Redesigning a nanobody against a molybdopterin synthase sulfur carrier subunit

A helical surface that mixes small hydrophobic side chains with charged ones poses a chemical problem: a binder must cover the nonpolar parts without leaving the charges deprived of both water and partners. The site considered here, on the bacterial molybdopterin synthase sulfur carrier subunit, was such a surface. Every structure and outcome below was computed, and none rests on a binding measurement.

Target sequence: MTQLNLLGPAREAAGIGRVEVSGETVGEILDAAAERYGTEFARVLARSQVWVNSEPASRDSRVGPQDEVSVLPPVSGGCAEEPSVRSSIA

Starting nanobody: EVQLVESGGGLVQAGGSLRLSCAASGFIVAYARMGWYRQAPGKQRVVVASIRSSGTTYYPDSVKGRFTISRDNAKNTVYLQMNSLKPEDTAVYYCAKHSAIDPNRIHWGQGTQVTVSS

The two are predicted to dock like this:
Amino acid sequence: MTQLNLLGPAREAAGIGRVEVSGETVGEILDAAAERYGTEFARVLARSQVWVNSEPASRDSRVGPQDEVSVLPPVSGGCAEEPSVRSSIA
Amino acid sequence: EVQLVESGGGLVQAGGSLRLSCAASGFIVAYARMGWYRQAPGKQRVVVASIRSSGTTYYPDSVKGRFTISRDNAKNTVYLQMNSLKPEDTAVYYCAKHSAIDPNRIHWGQGTQVTVSS
């Protein structure tokens, strides 16, 4: 089980800010969370940066019981690498 | 609720091609492990393609090089491109979503018939 920290809109969509999730990689953790918390959460997750132990991580990054995975949704005018506001996120 | 609706099945001559589509709702395809299975009369349902959320694919040897799974995350849709079809590919084809929480749980579509004539 790996700790998953959910911040801002991700926390709001999931209804919880800290949860343990089973998985051997970041991708498995995120897939399980997306299934557990539903499509609104999954859409927030799609726009979010993901870190392991305060460093950016890929979906292939391995994780263990002592690791923390953090979901960092973009903030208005934030540094998220991708989402432009072109598609209108209210 | 998870729903999977297959389309694109039909009758095709051996050597031909067919593309199946699976429209998904109730979950986001980009975060799911998706698959195509087939079942011929009197046989077990078996996997013919899968794609993980990472984009990594799997194919059994019987279809490798002939079948290609892909997805369009913007349309929440999964595809199976089937080339060089053989009569032994005749089956009902099912779209599947594998649970990321319970590895033994699979959500199935209703299936679409593919018939390959000699």

Residues are numbered sequentially along each chain, not by an antibody scheme. In the starting model, the binder's first loop, CDR1, laid Ile28 and Tyr31 against the region around target Ala42. CDR2 Ser53 hydrogen-bonded to target Asp31 and Arg59, while CDR3 gathered around target Glu35. Each step mutated the best design so far, called the incumbent, and was judged against it.

1. I28Y in CDR1 and A100R in CDR3 were together predicted to be very harmful. Ile28 had rested on target Thr39 and Ala42, while Ala100 had lain against target Asp31 and Ala32 and hydrogen-bonded through its backbone to Glu35. The variant could not be placed reliably. Added bulk at either position may have crowded these contacts.

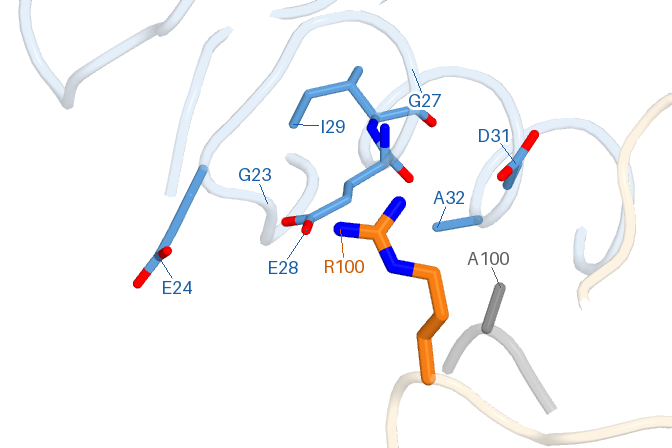
A100R is overlaid on the earlier pose near target Asp31 and Ala32, with the old side chain gray, the new one orange and target residues blue. Dashes in these pictures mark polar contacts in a single prediction; the text follows the consensus of the predictions, so the two can differ.

2. I101Y, in CDR3, underperformed badly in silico. Isoleucine had packed against target Ala32, Glu35 and Arg36, and tyrosine left no dependable binding mode. Glutamate and arginine have hydrocarbon stems, which perhaps suited an aliphatic partner better than a long, polar-tipped ring.

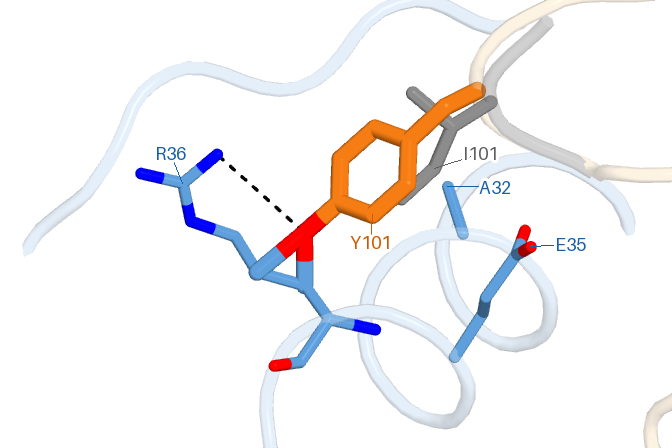
I101Y is shown with target Ala32, Glu35 and Arg36.

3. The CDR3 mutation K97L was predicted to be severely harmful. Lys97 had formed a salt bridge with target Glu35, and without it the model found no convincing complex. Leucine cannot pair with a carboxylate, so the likely cost was an uncompensated charge in the interface.

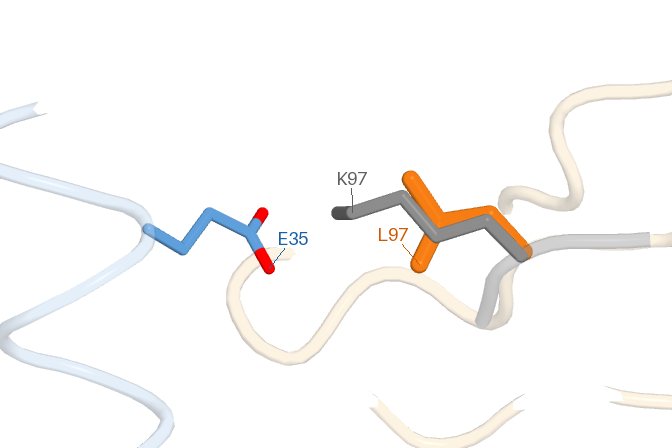
K97L is superimposed on the earlier pose beside target Glu35.

4. With A30L in CDR1, the design outperformed the incumbent in silico and replaced it. Ala30 had made no lasting contact, whereas leucine just reached target Ala46. The longer side chain may have extended the nonpolar interface, although so light a contact was only a partial explanation.

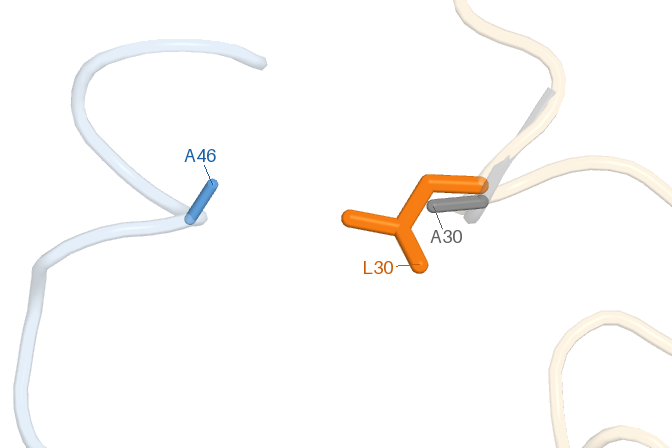
A30L is shown with target Ala46.

5. F27R, also in CDR1, underperformed by a wide margin in silico. Phe27 had only grazed target Thr39, yet the arginine variant had no trustworthy placement. That contact hardly explained the loss; the phenyl ring may instead have supported the shape of the loop.

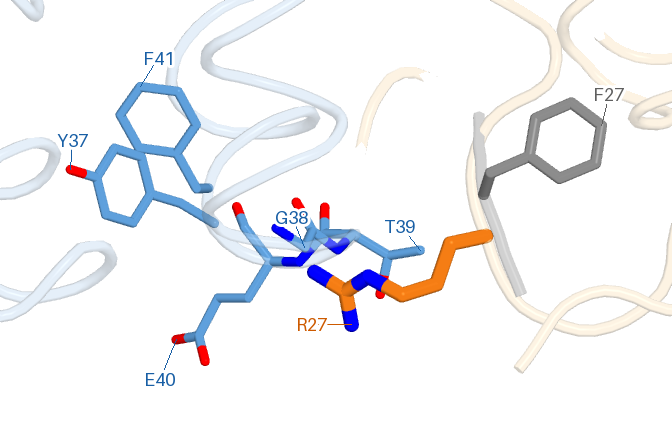
F27R is overlaid on the earlier pose near target Thr39 and its neighbours.

6. Combining Y31R in CDR1 with S99N in CDR3 was predicted to be highly harmful. Tyr31 had covered target Ala34, Ala42, Leu45 and Ala46 and hydrogen-bonded to the Ala46 backbone, while Ser99 had hydrogen-bonded to target Glu35. No reliable complex remained. A charge on the hydrophobic patch, a disturbed bond to Glu35, or both could have been responsible.

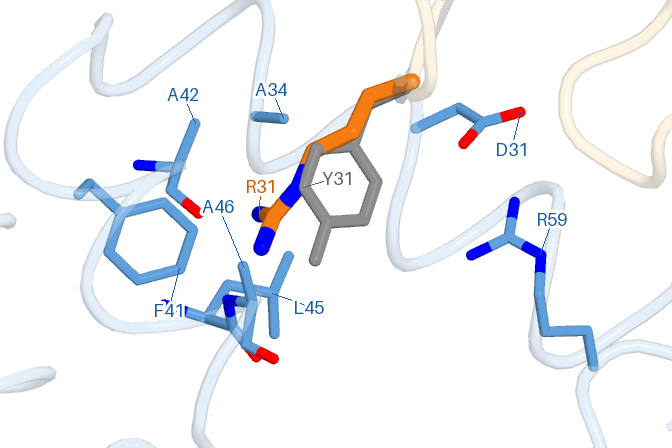
Y31R is laid onto the earlier pose among target Ala34, Ala42, Leu45 and Ala46.

7. The pair I28V and K97I greatly underperformed in silico. Valine shortened the side chain that had met target Thr39 and Ala42, isoleucine removed the salt bridge to target Glu35, and the binding mode became uncertain. Step 3 suggested that losing the lysine could suffice, leaving the effect of valine unknown.

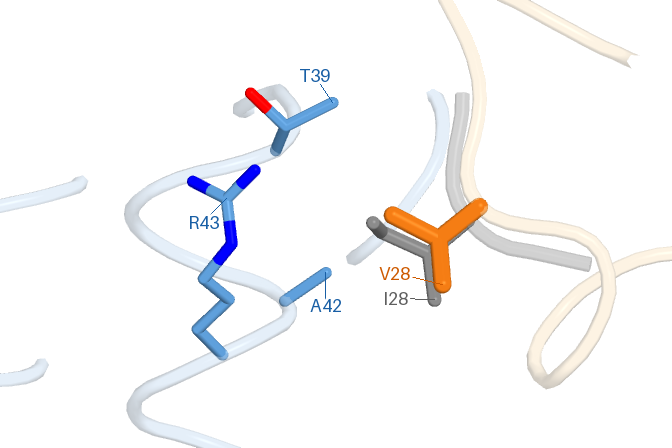
I28V is overlaid on the earlier pose with target Thr39, Ala42 and Arg43.

8. A100W with I101D was predicted to be very harmful. The two original residues had fitted against target Asp31, Ala32, Glu35 and Arg36, and the variant gave no credible complex. Tryptophan may have been too large where the backbone approached closely, and aspartate may have been repelled by the target's acids.

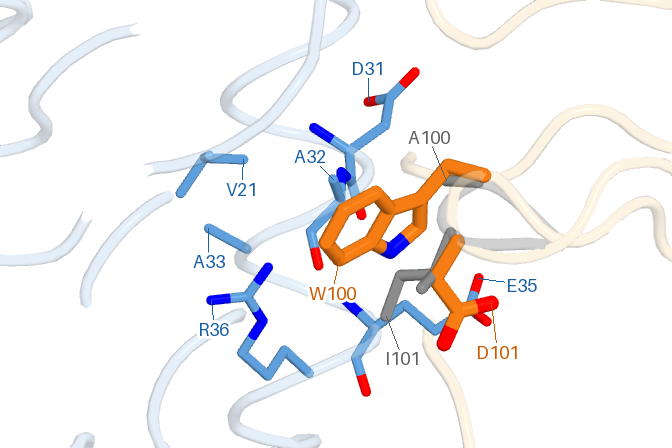
A100W and I101D are superimposed on the earlier pose near target Asp31, Ala32, Glu35 and Arg36.

9. At the same positions, A100I and I101R underperformed severely in silico. The packing around target Ala32 and the backbone bond to Glu35 again gave way to an uncertain placement. With both charges faring poorly at binder position 101, lost nonpolar packing was a plausible common cause, though each variant also enlarged Ala100.

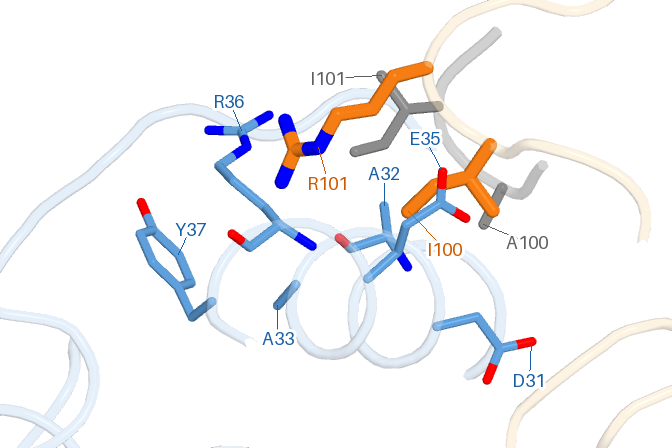
A100I and I101R are laid onto the earlier pose beside target Asp31, Ala32, Glu35 and Arg36.

10. F27L together with I101L was predicted to be harmful. Leu27 still brushed target Thr39, and Leu101 kept the target partners Ala32, Glu35 and Arg36. Binder Leu30 even gained packing and a backbone hydrogen bond with target Arg59, and binder Tyr31 reached the target's own Leu30. The contacts did not account for the decline.

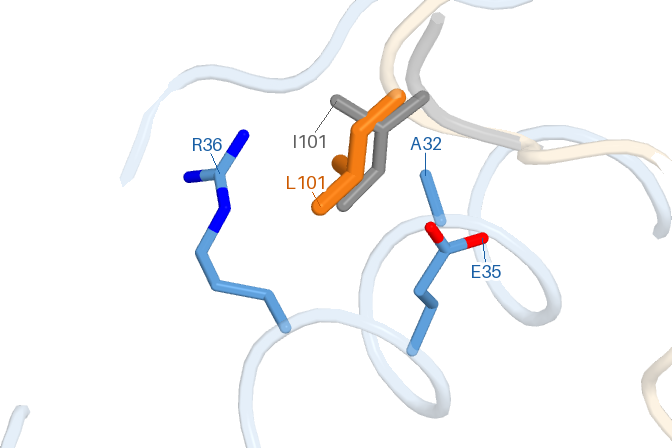
I101L is shown with target Ala32, Glu35 and Arg36.

11. Y31F, made alongside T56G in CDR2, was predicted to be helpful, and both mutations were carried forward. Phe31 gave up the hydrogen bond to the target Ala46 backbone but kept the hydrophobic patch and added packing against target Asp31 and Arg59. Binder Leu30 also settled against target Ala46, while position 56 made no persistent contact before or after. Removing the hydroxyl may have let the ring seat better, but an indirect contribution from glycine could not be excluded.

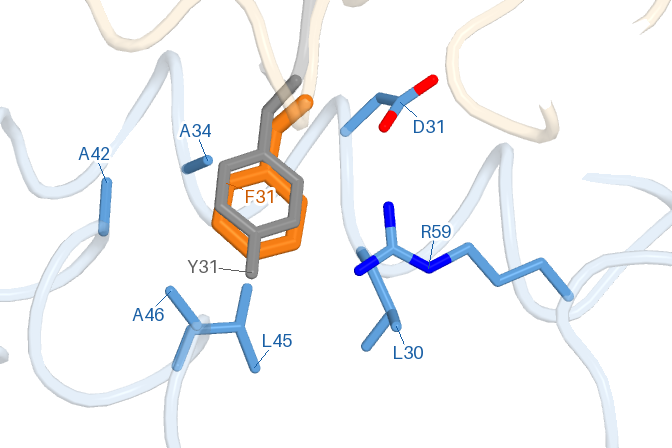
Y31F is shown among target Asp31, Ala34, Ala42, Leu45, Ala46 and Arg59.

12. A variant carrying I28L and the CDR3 mutation N104S outperformed the incumbent in silico and took its place. Ile28 had by then touched target Thr39, Ala42 and Arg43; leucine retained only the last two. Neither residue at position 104 engaged the target steadily. The contacts left the gain unexplained, and either mutation could have supplied it.

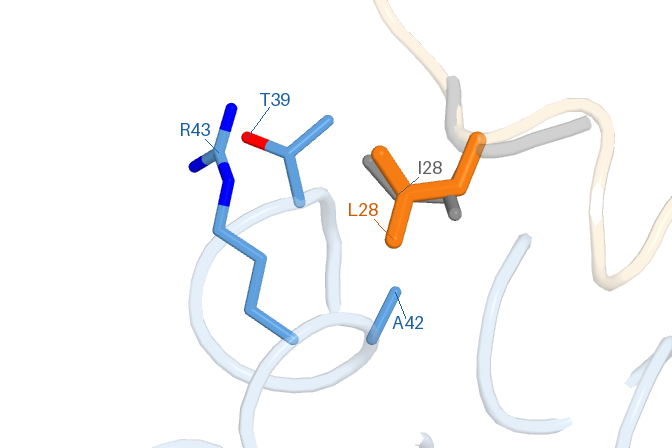
I28L is shown with target Thr39, Ala42 and Arg43.

13. F31Y plus A100Y was predicted to be strongly harmful. Tyr31 regained its bond to the target Ala46 backbone but lost packing on Asp31 and Arg59. Tyr100 kept alanine's contacts and added a hydrogen bond to target Asp31, and the Ile101 backbone gained one to target Glu35. Meanwhile, binder Leu30 and Ile101 lost their packing on target Ala46 and Ala32, respectively. The extra hydrogen bonds apparently did not repay the lost packing.

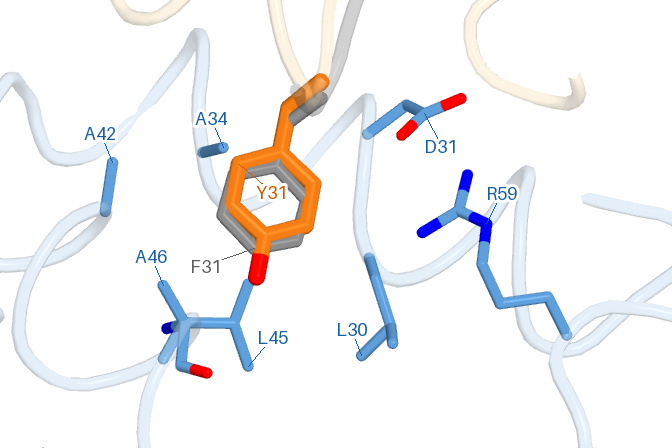
F31Y is shown with target Asp31, Ala34, Ala42, Leu45, Ala46 and Arg59.

14. The double reversion L30A and F31Y underperformed heavily in silico. Ala30 abandoned target Ala46 and only skimmed Asp31 and Arg59. Tyr31 bonded to the Ala46 backbone but no longer packed on target Asp31. The result agreed with steps 4 and 11 without separating the two reversions.

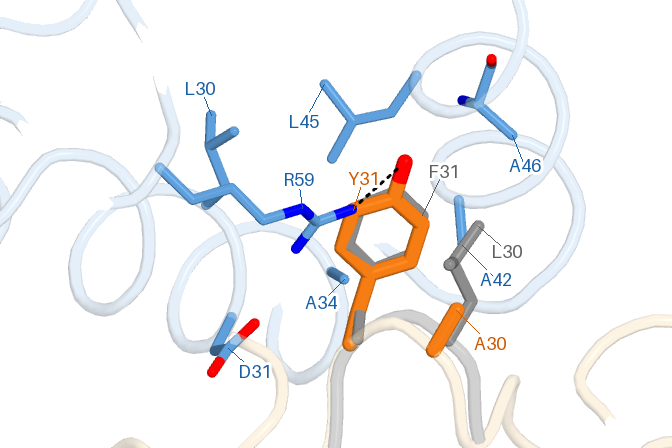
F31Y and L30A are shown near target Asp31, Ala42, Leu45, Ala46 and Arg59.

15. On its own, F27W was predicted to be very harmful. Tryptophan touched target Thr39 as lightly as phenylalanine had, and binder Ser54 gained a hydrogen bond to target Asp60. Nothing in these contacts explained the drop, which again suggested a structural role for Phe27 within the nanobody.

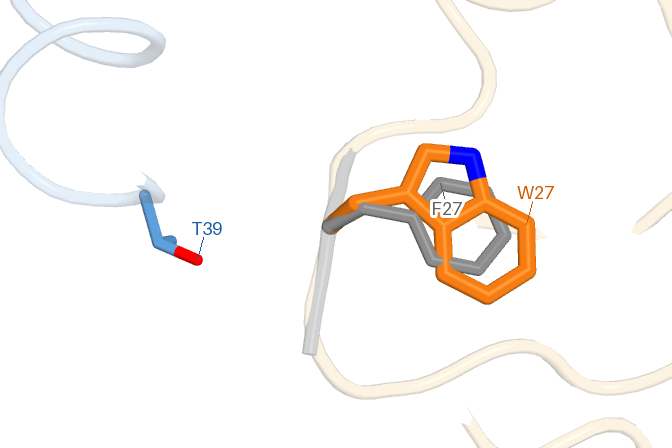
F27W is shown beside target Thr39.

16. S54D, in CDR2, was predicted to be harmless but no improvement, so the incumbent stayed. Serine had lain at the fringe of target Arg59 and Asp60, and aspartate put a like charge near Asp60. Exposure to water, or the neighbouring arginine, may have softened the repulsion.

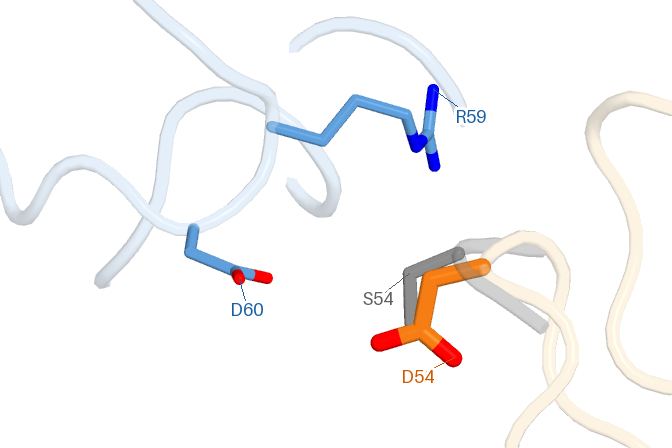
S54D is shown with target Arg59 and Asp60.

17. F31I underperformed drastically in silico. Phe31 had spanned target Asp31, Ala34, Ala42, Leu45, Ala46 and Arg59, whereas the isoleucine variant could not be positioned with confidence. Hydrophobicity alone seemed insufficient, probably because a short, branched side chain lacks the reach and flat face of a ring.

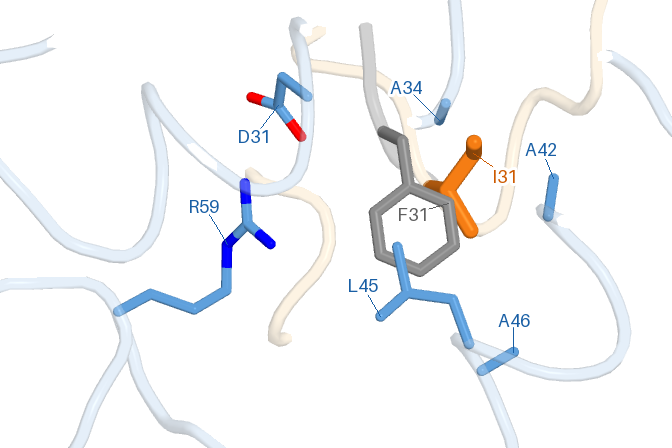
F31I is shown among target Asp31, Ala34, Ala42, Leu45, Ala46 and Arg59.

18. Pairing S54T with I101F was predicted to be harmful. Thr54 remained at the margin of target Arg59 and Asp60, and Phe101 met target Ala32, Glu35 and Arg36 as isoleucine had. The unchanged partners offered no explanation, though a poorer fit at position 101 would be consistent with step 2.

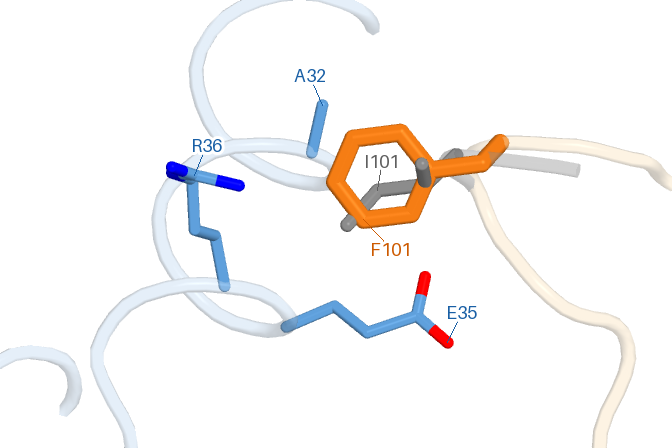
I101F is shown with target Ala32, Glu35 and Arg36.

19. F31W underperformed the incumbent in silico. Tryptophan kept most of phenylalanine's contacts, exchanged target Asp31 for target Leu30, and hydrogen-bonded to the target Ala42 backbone. It cost less than isoleucine had, suggesting that the patch accepted aromatic rings but fitted the smaller phenyl group better.

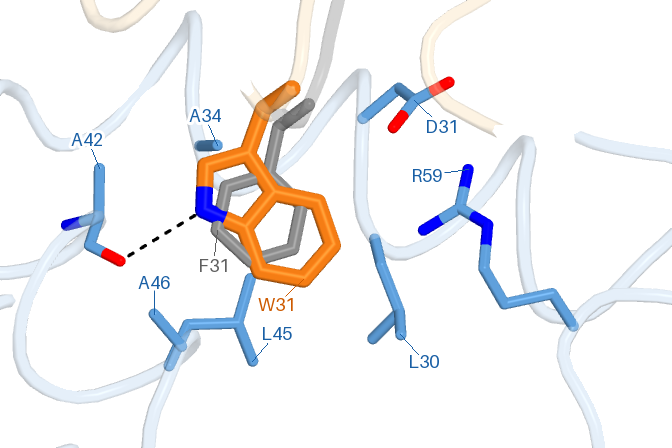
F31W is shown among target Leu30, Asp31, Ala34, Ala42, Leu45, Ala46 and Arg59.

The best design was the incumbent from step 12, carrying I28L, A30L, Y31F, T56G and N104S. It far outperformed the starting nanobody in silico, and its interface was predicted with confidence.

Final nanobody: EVQLVESGGGLVQAGGSLRLSCAASGFLVLFARMGWYRQAPGKQRVVVASIRSSGGTYYPDSVKGRFTISRDNAKNTVYLQMNSLKPEDTAVYYCAKHSAIDPSRIHWGQGTQVTVSS

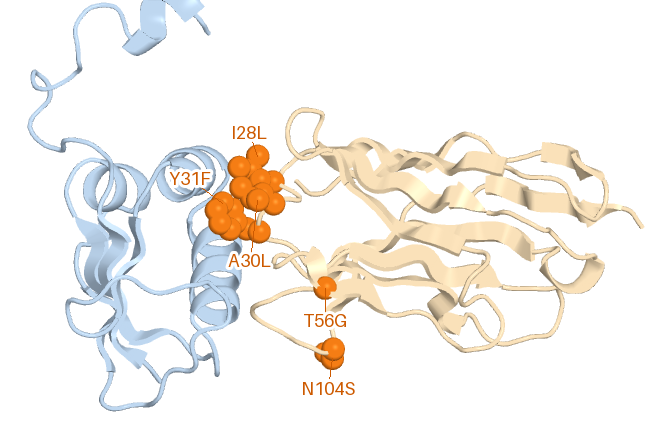
The whole final complex is shown with the target pale blue, the binder pale orange and the side chains that differ from the start as orange spheres.

The predictions favored a binder that met each half of this site with its own chemistry. Over the target's Ala34, Ala42, Leu45 and Ala46, they favored an aromatic ring at binder position 31, with phenylalanine in the best design. Leucine at position 30 helped on its own, and leucine at 28 came with an improving pair. Around target Glu35, they favored a positive partner, Lys97, in a network that included hydrogen bonds from Ser99 and the Ala100 backbone, with aliphatic Ile101 packed alongside. Small Ala100 appeared preferable, although it was never mutated alone. Binder Ser53 bonded to target Asp31 and Arg59 but was not tested.

The changes to avoid, by the same predictions, were making position 97 hydrophobic, removing the ring at 31, introducing bulk or charge at 100 and 101, and replacing Phe27 despite its slight contact with the target. Several variants gained hydrogen bonds and still fared worse, so the modelled preference appeared to be for close nonpolar fit beside a well-paired glutamate.